# A minibinder against a clostridial transposase family protein

The target is a transposase family protein from Clostridia, or possibly one domain of it.

Target sequence: MQAINAFEIQSFFPEDSLIITNIENKDHQIIIKMKSKSSSCECPACHTTSNHYHGTYVRKVQDLPILGKRVLLEITSHEYCCDNEECEVVTIAETYHGFLNSYSRKTERLEDFICILALETSCEGASRICK

Starting binder: SMRNLLFHRLMVLYAALHEVAGDDAEGQALMQEIVAIGQKYKTSSQAPATIREMRREVESVARRLHRVVRRVRAAAQ

Folding the sequences together gives this model.
């Protein structure tokens, strides 16, 4: 039996700055470890690109389940110092626009699905989550 | 967004085939097609027509997955 190839499932995470480093497949949970491959980022306030690395931090984020198992993303993200001396922002935490909102403990797609469930009593996506 | 839900569905389909296909040639080829769809749409626009095209491709591979699963289950009887 072939192990799941991290590089192949990489294409199902539409965020170019994150790469999968490890997949742990347990009885009731899948843990997908990811790290940022960025060497710079854009300040969200002033839009200046900064490459002054400040450090890393780990986020634990829930994603939609796979085949009845809960999915946890452990994301090692970068922080940078903003290079614009006129900007009020000192430290920039990486953002993953369209994939993961700042401070959220759920991926955007999980949040979207929960919203759909709350508005509707039955859908194919809901039955997959419940399994 | 619908686009991200389709990426997740591709991942579920891939994982399902990975569990059941074994050495089945059609199953292995289908797994590679699923990866290719993800790669194709990872850099694509989010225009509604593009998303409809992606959904059509995902539904097509899902139907083909059903064939593979039925065949593999029948062979295991």
């Amino acid at each position: 039996m072939q192990a799941i190839n991290a590089f192949e499932i990489q294409s199902f995470f539409p965020e170019d700055s994150l790469i999968i480093t490890n997949i742990e497949n347990k009885d009731h949970q899948i843990i997908i470890k990811m790290k940022s491959k960025s060497s710079s980022c854009e300040c969200p306030a002033c839009h200046t690109t900064s490459n002054h690395y400040h450090g890393t931090y780990v986020r634990k984020v829930q994603d939609l389940p796979i085949l009845g198992k809960r999915v946890l993303l452990e994301i090692t993200s970068h922080e940078y110092c903003c290079d614009n001396e006129e900007c009020e922002v000192v430290t920039i935490a990486e953002t993953y626009h369209g994939f993961l909102n700042s401070y959220s403990r759920k991926t955007e797609r999980l949040e979207d699905f929960i919203c759909i469930l709350a508005l509707e009593t039955s859908c194919e996506g809901a039955s997959r989550i419940c399994k | 967004s619908m686009r991200n839900l389709l990426f997740h569905r591709l991942m579920v389909l891939y994982a399902a085939l990975h569990e059941v296909a074994g050495d089945d040639a059609e199953g292995q080829a289908l797994m590679q097609e699923i990866v290719a769809i993800g790669q194709k749409y990872k850099t694509s626009s989010q225009a509604p027509a593009t998303i409809r095209e992606m959904r059509r491709e995902v539904e097509s591979v899902a139907r083909r997955l059903h064939r593979v699963v039925r065949r593999v289950r029948a062979a295991a009887q």

Every structure and outcome described here is computed by a predictive model, and none rests on a binding measurement.

## The target's Q10–D16 segment and its neighbours

The first variant combines V12->E and K42->R in the binder, and its predicted binding is essentially unchanged. Both original residues only graze the target. E12 now hydrogen-bonds to the backbone of target L67, while R42 bonds to the backbone of target Q10, S11, F13 and E15 and forms a salt bridge with D16. The cost of stripping water from charged groups may offset these bonds. The starting design remains the parent, the best design so far.

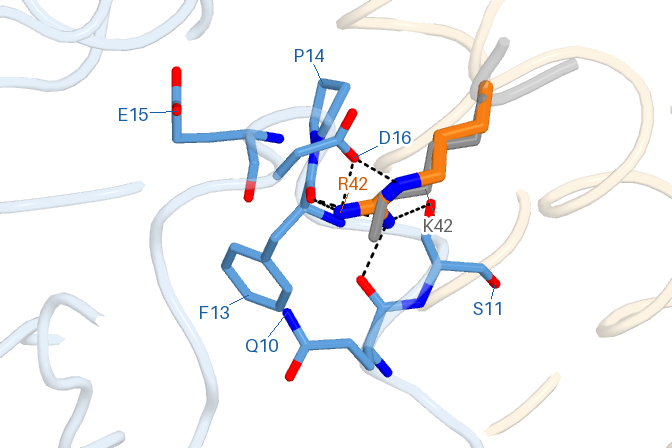
The K42->R swap beside target Q10, S11, F13, P14, E15 and D16, with the old side chain gray, the new one orange and target residues blue. Dashes in these pictures mark polar contacts in a single prediction; the description keeps to bonds found in a majority of the models.

With S1->N and Y14->R, the binder is predicted to bind far more weakly. In the parent, S1 makes a backbone hydrogen bond to target D112, and Y14, on helix 1, lies against target E8, I9 and F12 while hydrogen-bonding to E8. The variant cannot be placed reliably on the target. Loss of the aromatic ring is a plausible cause, though the two swaps are not separated.

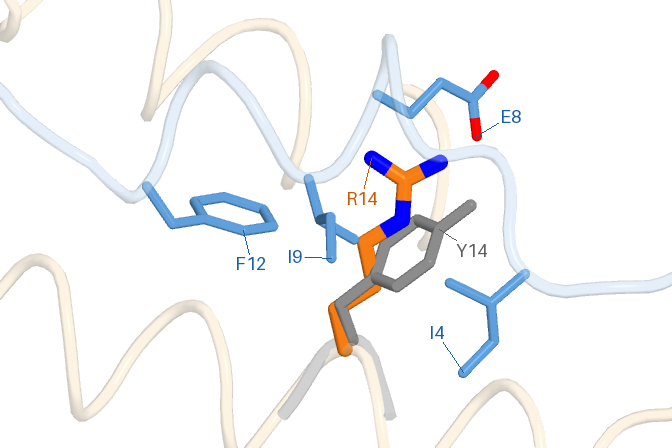
Y14->R, with the variant overlaid on the parent's pose, near target I4, E8, I9 and F12.

The single swap F7->L outperforms the parent in silico by a wide margin. From helix 1, leucine touches target F12 and P14, just as phenylalanine does. The gains appear elsewhere: binder N4 meets target P14, and binder Q39 hydrogen-bonds to target S11. The smaller side chain may let both helices settle more snugly. This variant becomes the parent.

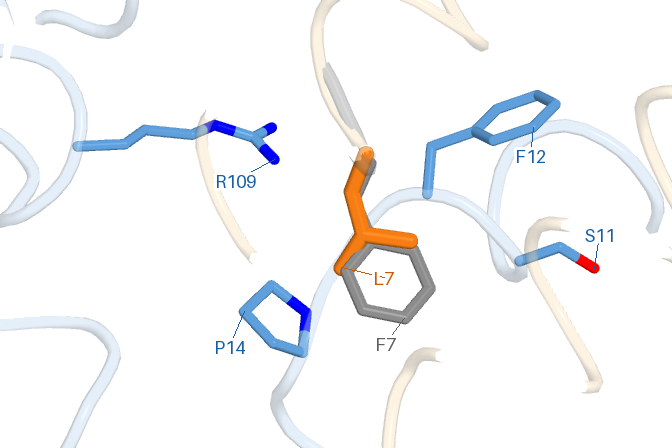
F7->L among target S11, F12, P14 and R109.

Pairing L10->W with T43->N gives a variant that underperforms badly in silico. The parent's L10 rests on target F12, whereas its loop residue T43 only brushes target D16. No dependable arrangement of the new complex emerges, perhaps because tryptophan is too bulky for the space beside F12.

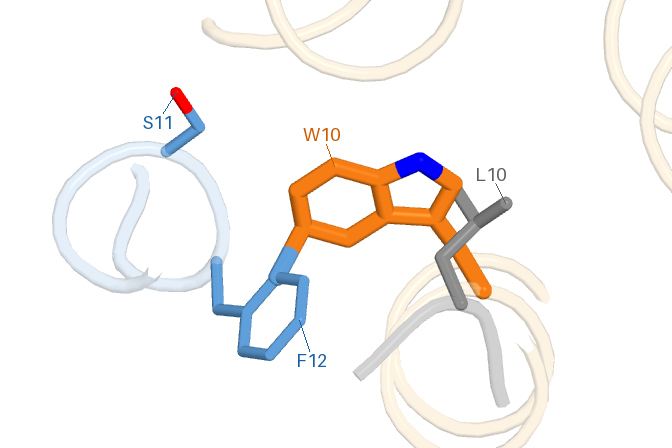
L10->W next to target S11 and F12.

## Around target I4, I66 and D16

A variant carrying L5->G and A15->I is predicted to bind about as tightly as the parent, which is kept. Glycine gives up the leucine's contacts with target R109 and F113. Further along helix 1, isoleucine reaches target I4, I9 and I66, where alanine only skims I66 and L67, and binder H8 and V12 also close onto I66. A loss and a gain may cancel, or both may be small.

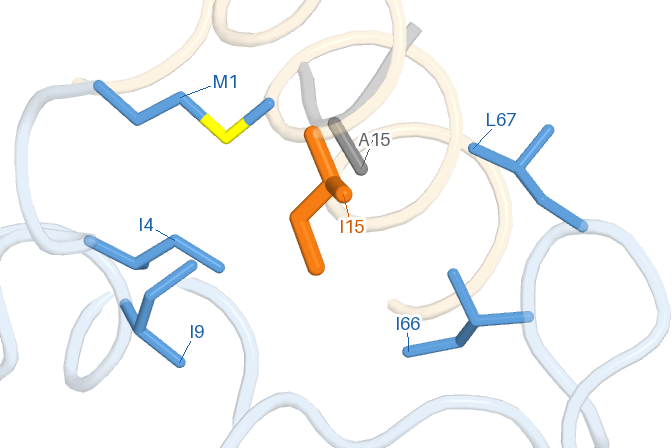
A15->I with target M1, I4, I9, I66 and L67.

Together, H18->N and G38->K lead to much weaker predicted binding. In the parent, H18 lies against target A3 and I4, and G38, on helix 2, makes glancing contact with target S11 and F12. The variant's position on the target is uncertain. Lysine may not fit where glycine sits, and asparagine may miss the packing of the histidine ring.

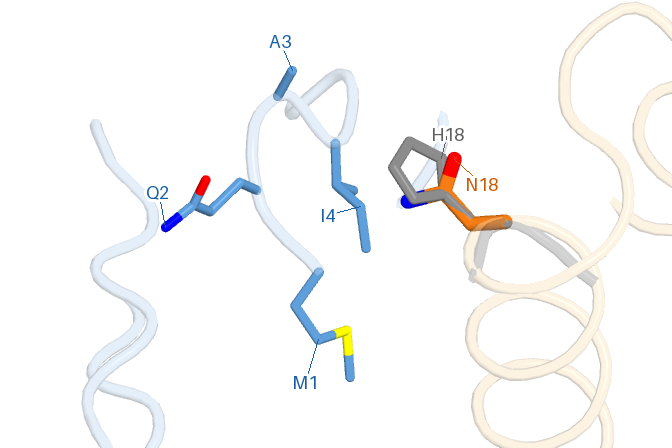
H18->N, with the variant superimposed on the parent's pose, beside target M1, Q2, A3 and I4.

K42->R returns alongside D23->N, and this variant is predicted to bind more tightly. Binder position 23, in a loop, has no lasting target contact before or after. In this parent, K42 already pairs with target D16, touches S11 and bonds to the Q10 backbone. Arginine keeps all this, adds bonds to the backbone of target F13 and E15, and leans on F13. Its guanidinium group, able to donate several hydrogen bonds at once, plausibly suits this loop, although a contribution from N23 cannot be excluded. The earlier neutral result may reflect V12->E or the different parent. Both swaps are carried forward.

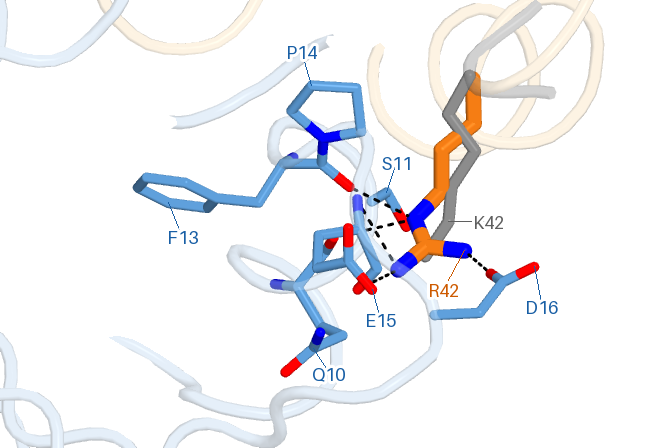
K42->R facing target Q10, S11, F13, P14, E15 and D16.

On its own, A15->L performs on a par with the parent in silico and is not retained. Alanine here contacts target I66 and L67. Leucine contacts I4, I9 and I66, while binder H8 gains contact with I66 and binder V12 with I66 and L67. The extra hydrophobic packing brings no clear benefit, and the contacts do not explain why.

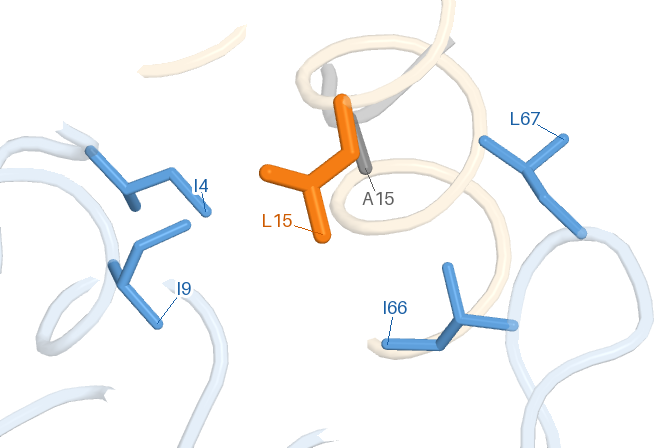
A15->L amid target I4, I9, I66 and L67.

## Target F12 and R109

The combination of L7->I and L10->H is predicted to bind far more weakly. Isoleucine still meets target F12, but histidine scarcely reaches the ring that L10 covers, and binder M11 loses contact with target I9. A more polar residue probably serves this hydrophobic spot poorly, and the β-branched isoleucine may also sit less comfortably in the helix.

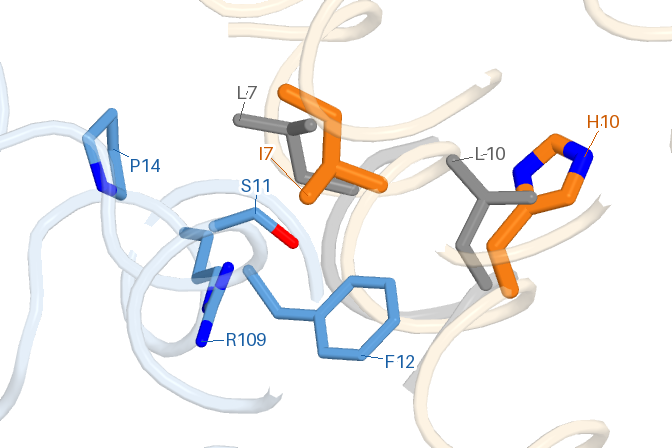
L7->I and L10->H with target S11, F12, P14 and R109.

With N4->D and H8->K, the binder underperforms severely in silico. Aspartate keeps the asparagine's contacts with target P14 and R109 but loses its hydrogen bond to the G98 backbone. Histidine bonds to the backbone of target L64 and P65, and lysine keeps only the L64 bond. It gains a salt bridge with target D63 but brings positive charge close to R109. Repulsion, the lost backbone bonds or both could be responsible.

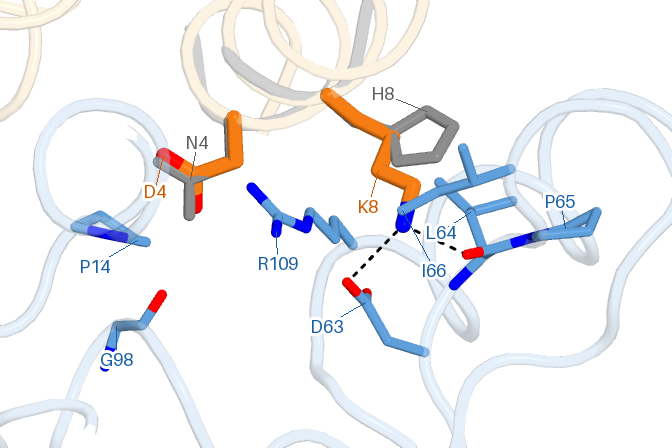
H8->K and N4->D near target P14, D63, L64, P65, I66, G98 and R109.

The swaps G38->A and T43->D yield a variant predicted to bind more weakly. Alanine makes fuller contact with target S11 and F12 than glycine does, while aspartate, replacing a threonine at the fringe of the interface, puts a negative charge near target D16. Binder V12 gains contact with target L67, and M11 loses target I9. Charge repulsion is a likely cost, though even a methyl group at position 38 could shift the fit.

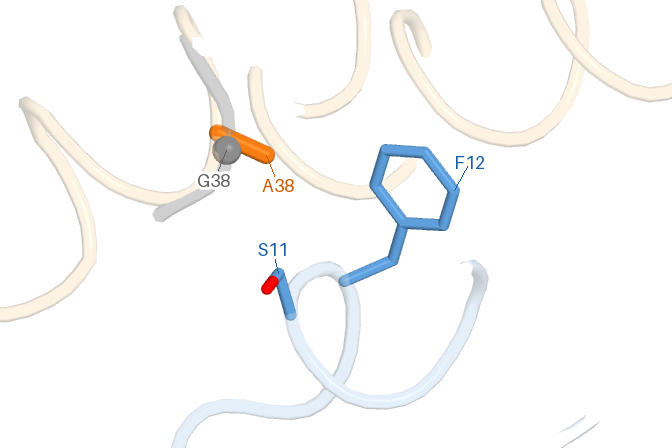
G38->A beside target S11 and F12.

## The target's D63–L67 loop and the adjoining hydrophobic surface

A variant with A15->F and A16->E outperforms the parent in silico. Where A15 touches target I66 and L67, phenylalanine spans I4, I9, I30 and I66. Glutamate lies along target L67, which A16 hardly reaches, and binder V12 gains target I66 as M11 loses I9. Neither isoleucine nor leucine at position 15 extends to target I30, so deeper filling of this isoleucine cluster may explain the gain, although E16 could share the credit. Both swaps enter the parent.

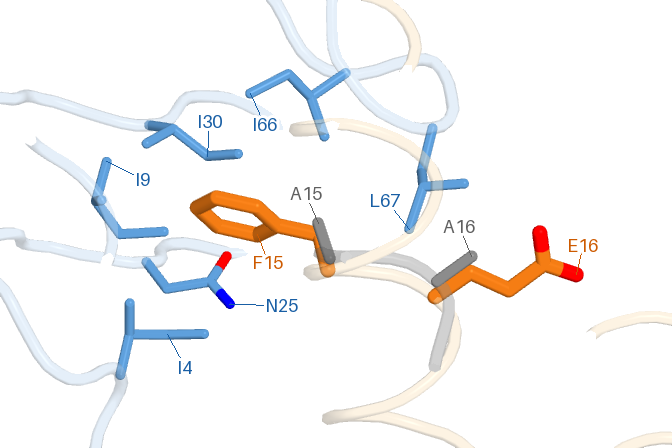
A15->F and A16->E with target I4, I9, N25, I30, I66 and L67.

When S1->R accompanies M11->S, the binder is predicted to bind more weakly. Arginine touches target D112 but lacks the backbone hydrogen bond that S1 makes there. Methionine bridges target F12, F13 and I66, whereas serine reaches only F12. The short polar side chain probably leaves a hydrophobic gap, and the lost bond may add to the cost.

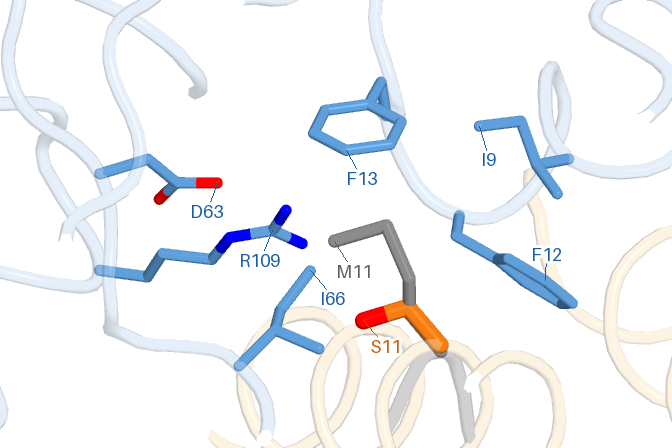
M11->S among target I9, F12, F13, D63, I66 and R109.

Combining H8->D with L10->M makes little difference in silico, so the parent stands. Methionine covers target F12 as leucine does. Aspartate stays against target L64 and R109, but gives up the histidine's hydrogen bonds and approaches the like-charged D63. Attraction to R109 may compensate, or those bonds may contribute little.

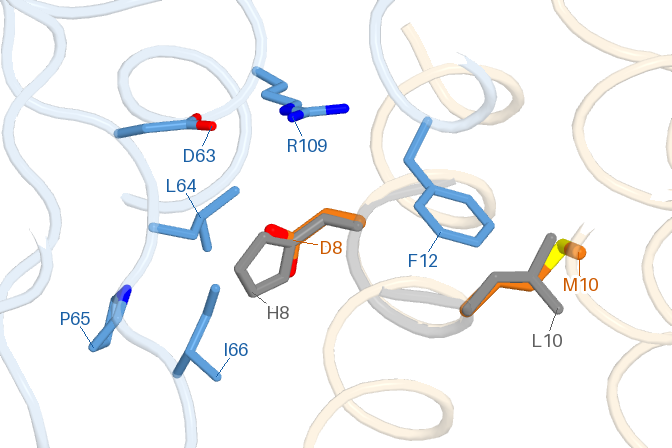
H8->D and L10->M beside target F12, D63, L64, P65, I66 and R109.

The lone swap I34->R is predicted to bind much more weakly. Isoleucine presses on target F12 from helix 2, and arginine all but loses that contact. Binder R42 also loses its bond to the target Q10 backbone, although M11 regains target I9. A long charged side chain appears unable to replace this part of the hydrophobic wall around F12.

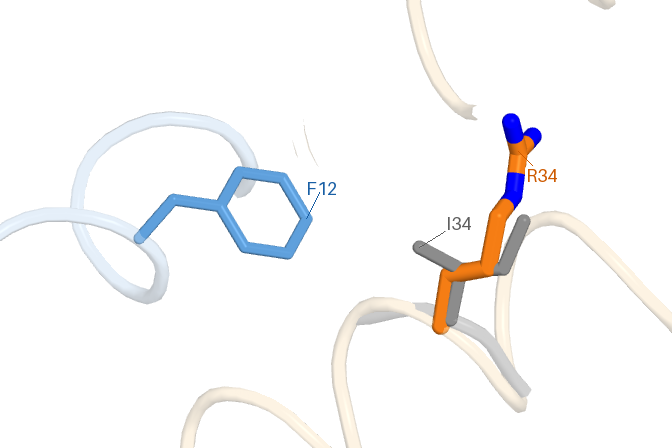
I34->R next to target F12.

With H8->Y, the variant roughly matches the parent in silico and is not adopted. Tyrosine keeps the contacts with target L64 and R109 and the bond to the P65 backbone, and it also rests on P65. The bond to L64 disappears, as does the contact between binder V12 and target I66. The site seems to accept a larger ring without rewarding it.

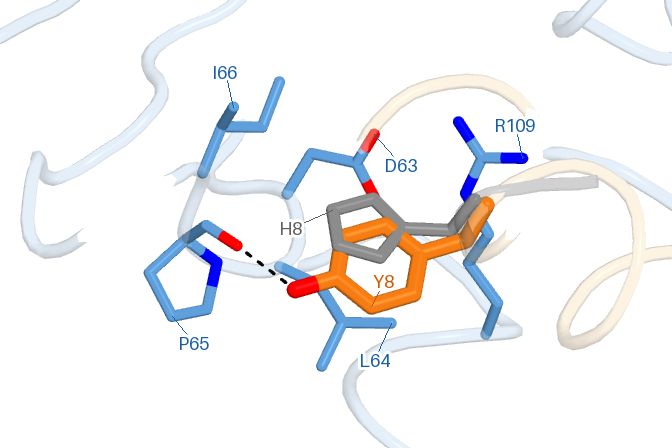
H8->Y with target D63, L64, P65, I66 and R109.

## The interface as a whole

The best design carries F7->L, A15->F, A16->E, D23->N and K42->R. It is predicted to bind far more tightly than the starting binder, with a confidently modelled interface.

Final sequence: SMRNLLLHRLMVLYFELHEVAGNDAEGQALMQEIVAIGQKYRTSSQAPATIREMRREVESVARRLHRVVRRVRAAAQ

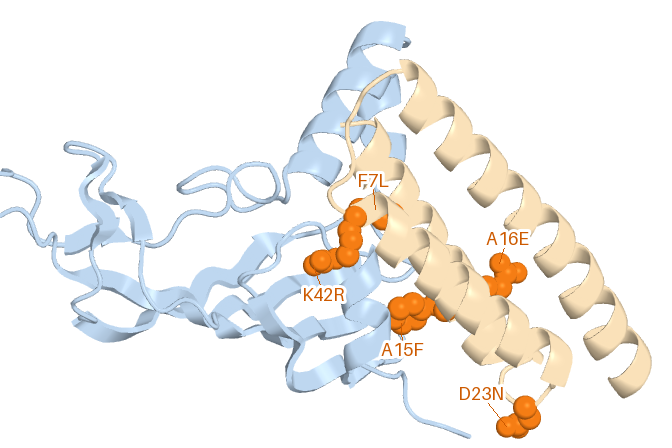
The whole final complex, with the target pale blue, the binder pale orange and side chains that differ from the start as orange spheres.

The predictions favor a hydrophobic collar around target F12, built from binder L7, L10, M11, Y14 and I34. The clearest evidence is for leucine over phenylalanine at position 7 and isoleucine over arginine at 34. Paired swaps suggest leucine or methionine at 10, a long nonpolar chain at 11, tyrosine at 14 and glycine at 38. They also point to phenylalanine at 15 for the target's isoleucine cluster, and to arginine at 42 for target D16 and the backbone before it.

Binder position 8 is more permissive, accepting histidine, tyrosine or, alongside M10, aspartate. S1, N4 and H18 are prudent to keep, though none is changed alone. The predictions generally disfavor polar, charged or oversized replacements around target F12, as well as variants that put positive charge beside target R109 or negative charge beside target D16.